# Reshaping a minibinder against a tetratricopeptide repeat protein

The binder covers a patch near the N-terminus of a tetratricopeptide repeat protein, where helices display methionine, leucine and aromatic side chains beside more polar loops. This 85-residue minibinder meets the patch mainly with its first and third helices. All structures and binding effects described here are predicted by computation, not measured.

Target sequence: MNIDAFRQMVAKNPKGFLGRYGLGNKILQENGSVEEAVEHLTVATQLDPTHVASHLALGRALIQLGRHADAKPVLTAGIDAVLSGRSNGGKDLVPDMQELLRSLG

Starting binder: SPIPDVVAAVLLEEAYAQFRRRPTRRVLREVRRTLLRIARESGLGAALILFVLELMEEVKPQLARPIRRAMREVRAIAREKARAQ

Modelled complex:
């Protein structure tokens, strides 16, 4: 599914998790505007605070923009969702998120 | 009768949200019916529906086998539609 299809999905339903996560993630995969990806992924993490992959994607995008102070709480929230048992899945992503947090000091 | 893509997109979001709230085998059966209808009766591509099923597997890995069966059904519908065009 391409960026244009996800854009249309977001336009049709701006408060939908699927459109927001799909668009933000696809923009990053295709090396598009990281600022735009952060916008959509921020909404996605608000719509589903327990979705681990969206927190990782948002954290990476924020680091790429140099926004380290914003990335830390996002990565921490994703890890906490796994460790507290509030997430379904995403355990395999925790090491990547911990590595990123360590790199931020 | 065809489903307008705008309506199908909303139905797809609602189906995912329903499963996210209560990821049980019973809810999966209900959601599966909706996903297959969207696959048959809308212009939304199979790739989007498969993306949703992948997210559902992340939500409840214990239901992977019936979710993967639904993925095969979506792919079969997509192949059937491609031949009819």
């Amino acid at each position: 599914m391409n960026i244009d299809a996800f854009r249309q999905m977001v336009a049709k339903n701006p408060k939908g998790f699927l459109g927001r996560y799909g668009l933000g993630n696809k923009i990053l995969q295709e090396n598009g505007s990281v600022e735009e990806a952060v916008e959509h992924l921020t909404v996605a993490t608000q719509l589903d605070p327990t979705h681990v992959a969206s927190h990782l994607a948002l954290g990476r995008a924020l680091i790429q923009l140099g926004r380290h102070a914003d990335a830390k709480p996002v990565l921490t929230a994703g890890i906490d969702a796994v460790l507290s048992g509030r997430s379904n899945g995403g355990k395999d992503l925790v090491p990547d998120m911990q590595e990123l947090l360590r790199s931020l000091g | 009768s065809p489903i307008p893509d705008v309506v199908a997109a909303v139905l797809l979001e609602e189906a995912y949200a329903q499963f996210r709230r209560r990821p049980t085998r019973r809810v999966l059966r209900e959601v599966r019916r909706t996903l297959l209808r969207i696959a048959r009766e809308s212009g939304l591509g199979a790739a989007l529906i498969l993306f949703v099923l992948e997210l559902m597997e992340e939500v409840k890995p214990q239901l992977a086998r019936p979710i993967r069966r639904a993925m095969r059904e979506v792919r079969a519908i997509a192949r059937e539609k491609a031949r009819a065009q």

Each mutant is made from, and compared with, the incumbent, meaning the best design so far. Substitutions always refer to the binder.

## 1. F51Q

F51, on helix 3, rests against target F6, Y21 and G22. Glutamine here is expected to hurt. Of those partners it keeps only F6, suggesting that a polar amide fills this nonpolar patch less well than a ring.

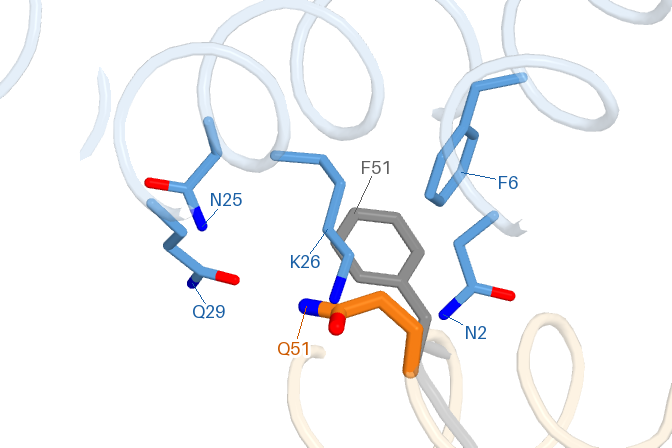
F51Q near target F6 and N25, with the old binder overlaid on the new pose (old side chain gray, new orange, target residues blue). In every panel, a dashed line is a polar contact in that particular model; the text goes by what most predictions agree on, which may be fewer bonds.

## 2. R20H

R20, on helix 1, forms a salt bridge with target D48 and a hydrogen bond with target T50. The substitution is predicted to destabilize the complex. Histidine only grazes D48, probably being too short and too weakly charged to keep either bond.

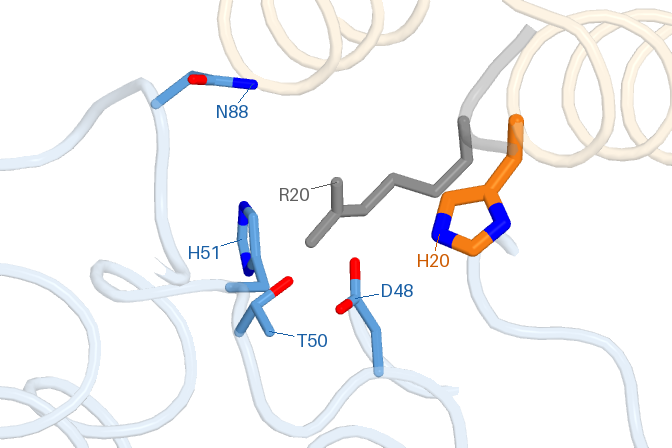
R20H beside target D48, T50, H51 and N88.

## 3. E13L/L48F

E13, on helix 1, hydrogen-bonds to the backbone of target F17 and L18, while L48, on helix 3, touches target M1 and M9. The pair is expected to hurt badly. No reliable bound arrangement emerges. Leucine cannot make those hydrogen bonds, a plausible cause, though L48F may contribute.

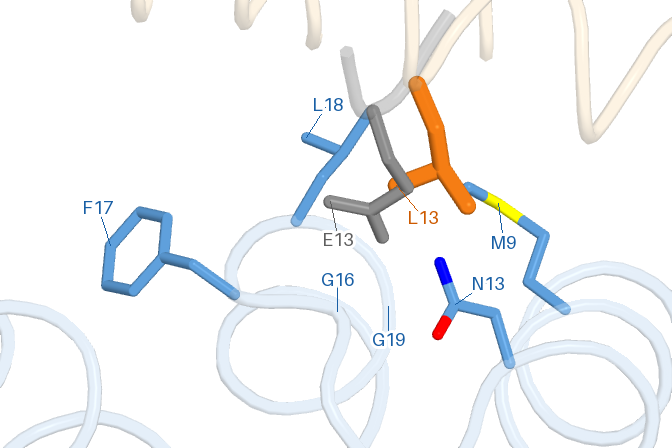
E13L among target N13, G16, F17 and L18.

## 4. E13D

Besides its bonds to the target backbone, E13 lies against target M9, G16 and L18. Shortening it by one carbon is predicted to stabilize the complex greatly, and this mutant becomes the incumbent. Aspartate keeps the backbone bonds and adds a hydrogen bond to target N13, while binder L44 reaches target K12. The shorter side chain seems to seat its carboxylate better where the target's loop runs into a helix.

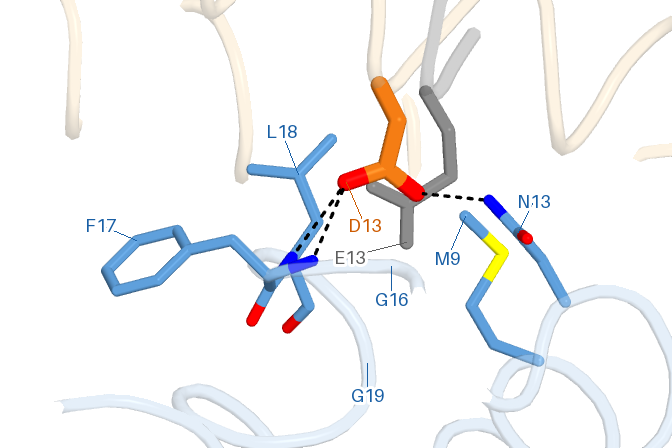
E13D with target M9, N13, F17 and L18.

## 5. V6Y/R20Q

V6, on helix 1, touches target K12, and R20 now engages target D48, T50, H51 and N88. Together the substitutions are expected to hurt considerably. Tyrosine hardly reaches K12, and glutamine trades the salt bridge for a hydrogen bond and lets go of T50. Either loss could matter.

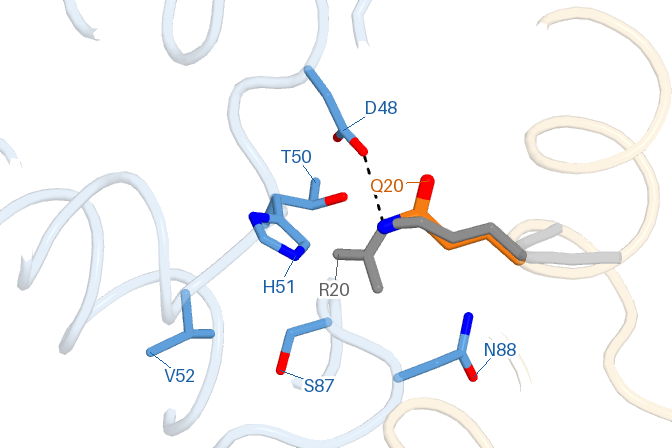
R20Q facing target D48, T50, H51 and N88.

## 6. D13V/L48Y

D13 bonds to target N13 and the backbone of target F17 and L18, and L48 covers target M1 and M9. This mutant is predicted to destabilize the complex severely. The binder cannot be placed with confidence. Valine's lack of hydrogen-bond acceptors is one suspect, but its effect cannot be separated from the tyrosine's.

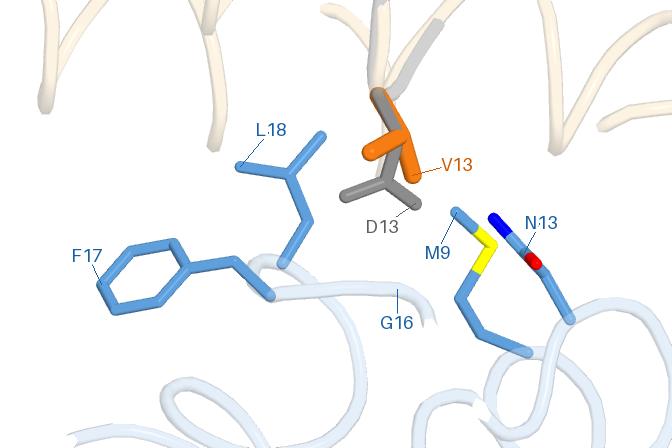
D13V overlaid on the earlier design's pose, near target N13, F17 and L18.

## 7. D13N/V59I

D13 holds its hydrogen-bond network, whereas V59, on helix 3, only brushes target N88 and G89. The combination is expected to hurt a great deal. Isoleucine settles against N88, and asparagine keeps the backbone bonds but loses the bond to target N13. The missing charge may be responsible, although neither substitution is tested alone.

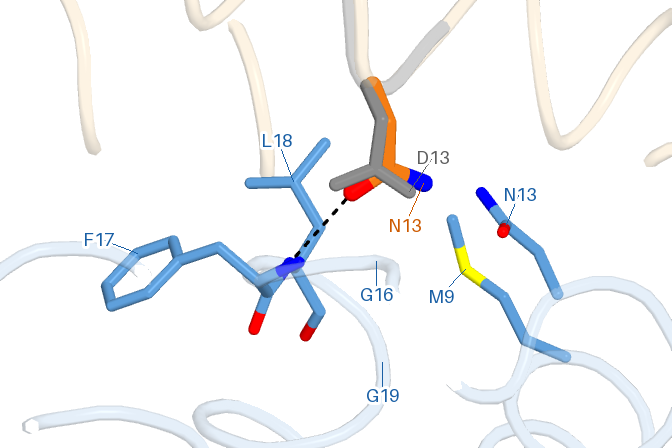
D13N alongside target N13, G16, F17 and L18.

## 8. F51M

In the incumbent, F51 sits against target F6 and G22. Methionine is predicted to destabilize the complex markedly. It retains only F6, and binder R20 loses its hold on target T50 and H51. Hydrophobicity alone appears insufficient here, and the breadth of a ring probably matters.

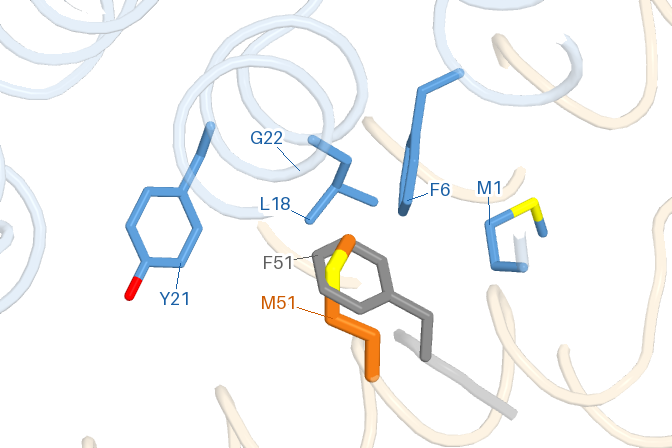
F51M amid target F6, L18, Y21 and G22.

## 9. A47L/L55M

On helix 3, A47 touches target M1 and L55 touches target Y21. This pair is expected to hurt. Both contacts survive and methionine adds target L18, but binder A9, L12 and L44 lose theirs. A small shift of the binder could explain why a local gain comes with an overall loss.

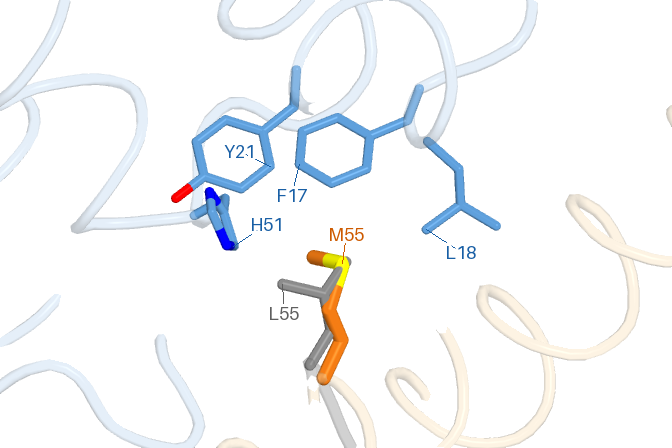
L55M next to target F17, L18, Y21 and H51.

## 10. D13L

The aspartate bonded to target N13, F17 and L18 is now replaced on its own. Leucine is predicted to destabilize the complex sharply. No dependable binding mode is found. Since leucine branches much as aspartate does, the likely cause is the loss of polar partners for the target's backbone.

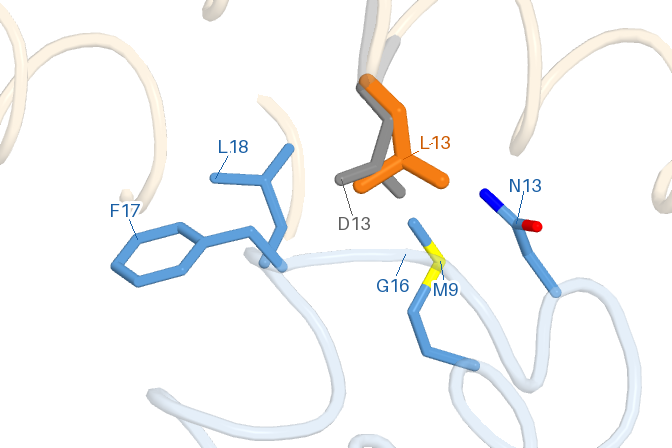
D13L superimposed on the earlier design's pose, with target N13, F17 and L18.

## 11. R20K/V52G

R20 spans target D48, T50, H51 and N88, and V52, on helix 3, touches target L18. The pair is expected to help, and both substitutions are carried forward. Lysine keeps the D48 salt bridge and a T50 hydrogen bond. Glycine scarcely meets the target, but binder L55 now reaches target L18 and binder L48 reaches target F6. Removing valine may let helix 3 settle closer, though the credit cannot be divided.

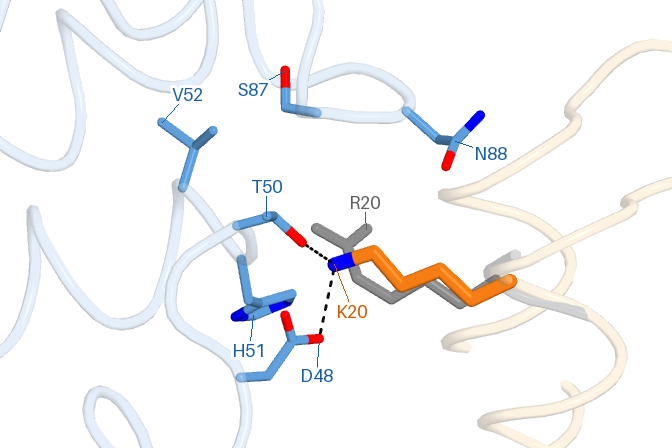
R20K opposite target D48, T50, H51 and N88.

## 12. A9H/P23L

A9, on helix 1, contacts target M9, and the loop residue P23 skims target N88. These substitutions are expected to hurt substantially. Histidine adds target K12, leucine finds no lasting partner, and binder L48 loses target F6. Crowding at position 9 or a loosened loop could be responsible.

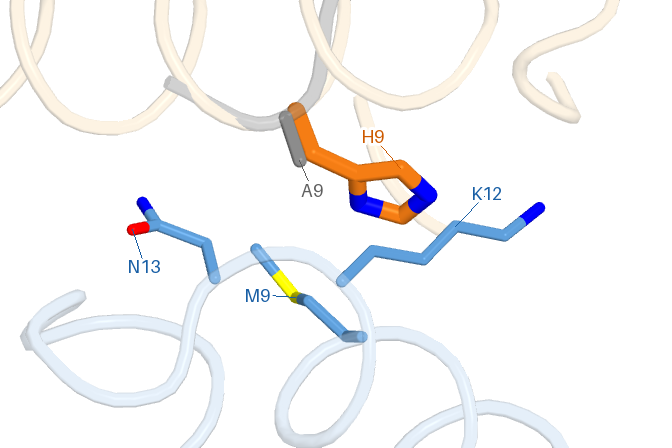
A9H near target M9, K12 and N13.

## 13. L12W

L12, on helix 1, lies across target M9 and L18. Tryptophan is predicted to destabilize the complex. It keeps both partners, but binder L55 loses target L18, perhaps because the large ring disturbs the packing around that shared residue.

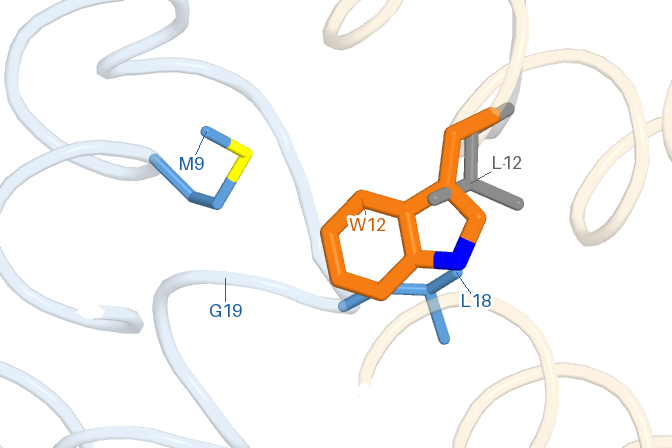
L12W against target M9, L18 and G19.

## 14. A9H

Binder A9, which touches target M9, now changes with P23 left intact. Histidine alone is expected to hurt badly. Again it reaches target K12 while binder L48 loses target F6. The loop substitution is therefore unnecessary for a large penalty, and position 9 seems to have little spare room.

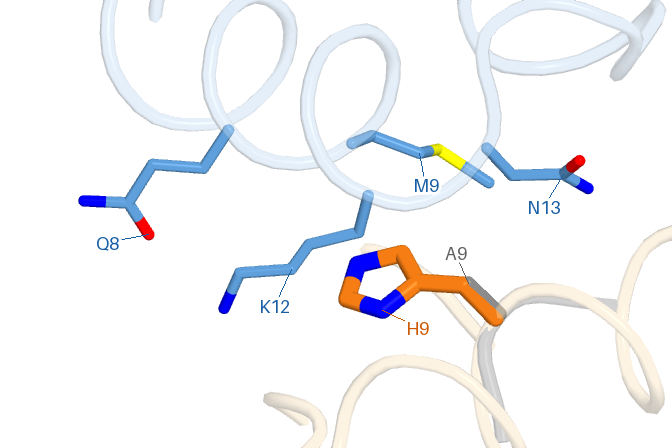
A9H with target Q8, M9, K12 and N13.

## 15. L48H

L48 contacts target M1, F6 and M9. Histidine is predicted to stabilize the complex and joins the incumbent. It keeps M1 and M9, exchanges F6 for target Q8, and hydrogen-bonds to the backbone of target A5. A ring that is also polar may suit this partly polar edge.

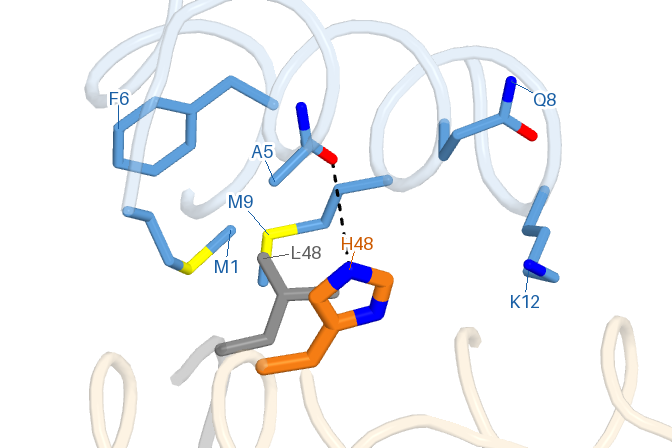
L48H among target M1, A5, Q8 and M9.

## 16. F51Y

F51 now nestles among target F6, M9, L18, Y21 and G22. Tyrosine is expected to make little difference, so the incumbent stays. The new ring swaps Y21 for target M1, and binder H48 loses its bond to target A5. Retaining an aromatic ring probably explains the tolerance.

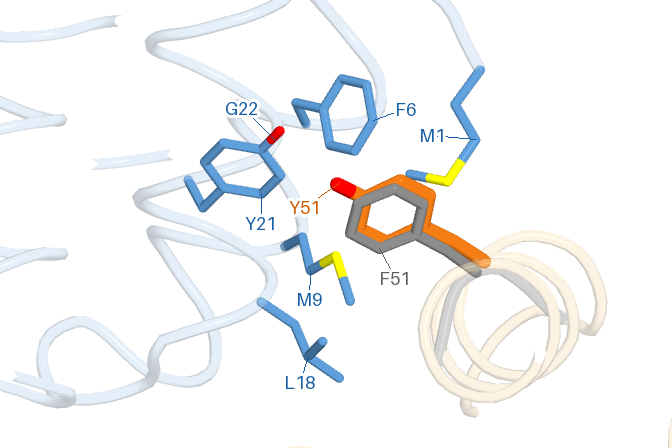
F51Y surrounded by target M1, F6, M9, L18 and G22.

## 17. G45P/L55M

G45, in a loop, has no steady target partner, and L55 touches target L18 and Y21. The pair is expected to help and is carried forward. Methionine extends to target F17 and H51, while proline lightly brushes target Q8 and K12. Wider packing or a stiffer loop may be the reason. L55M also appeared in the unfavorable mutant 9, so its own contribution is unresolved.

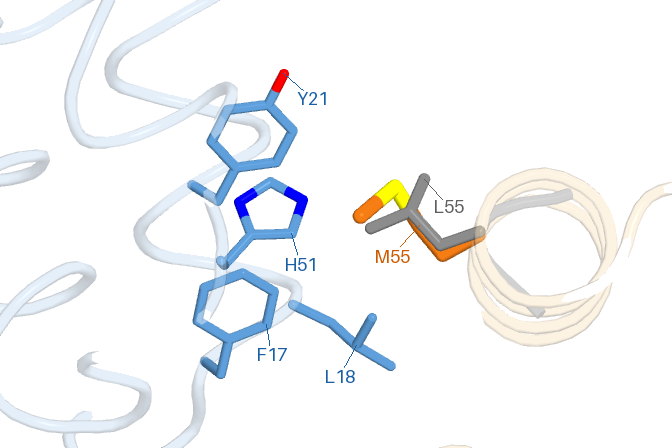
L55M beside target F17, L18, Y21 and H51.

## 18. D13V/M55Y

D13 bonds to target N13 and the nearby backbone, and M55 lies among target F17, L18, Y21 and H51. This mutant is predicted to destabilize the complex greatly. It yields no trustworthy pose, like every other mutant with a nonpolar residue 13, so the tyrosine cannot be judged separately.

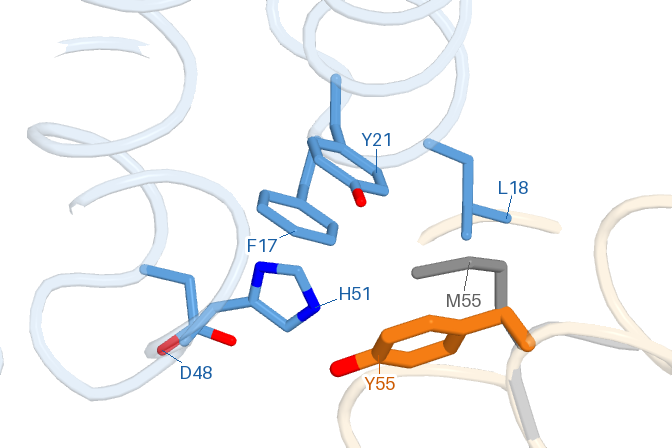
M55Y overlaid on the earlier design's pose, near target F17, Y21 and H51.

## The final design and what the target favors

The best design is mutant 17, which carries E13D/R20K/G45P/L48H/V52G/L55M. It is predicted to form a far more stable complex than the starting binder, with a confidently modelled interface.

Final binder: SPIPDVVAAVLLDEAYAQFKRRPTRRVLREVRRTLLRIARESGLPAAHILFGLEMMEEVKPQLARPIRRAMREVRAIAREKARAQ

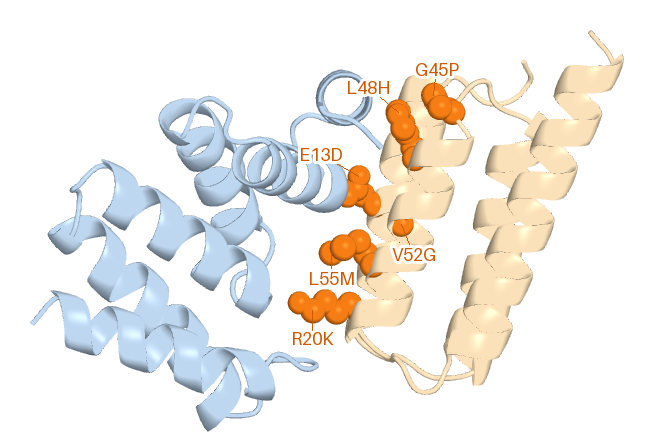
The final complex, with the target pale blue, the binder pale orange and side chains that differ from the start as orange spheres.

On helix 1, the predictions favor aspartate at position 13, bonded to target N13 and the backbone of target F17 and L18. They also favor a long, positive side chain at position 20, facing target D48 and T50.

On helix 3, they favor phenylalanine or tyrosine at position 51, over the nonpolar patch around target F6 and L18, and histidine at 48, beside target Q8 and M9. Glycine at 52, methionine at 55 and proline at loop position 45 are supported only as members of pairs.

The predictions argue against a nonpolar residue at 13, against giving up the charge at 20 or the ring at 51, and against added bulk at 9 or 12, where alanine and leucine appear to fit better.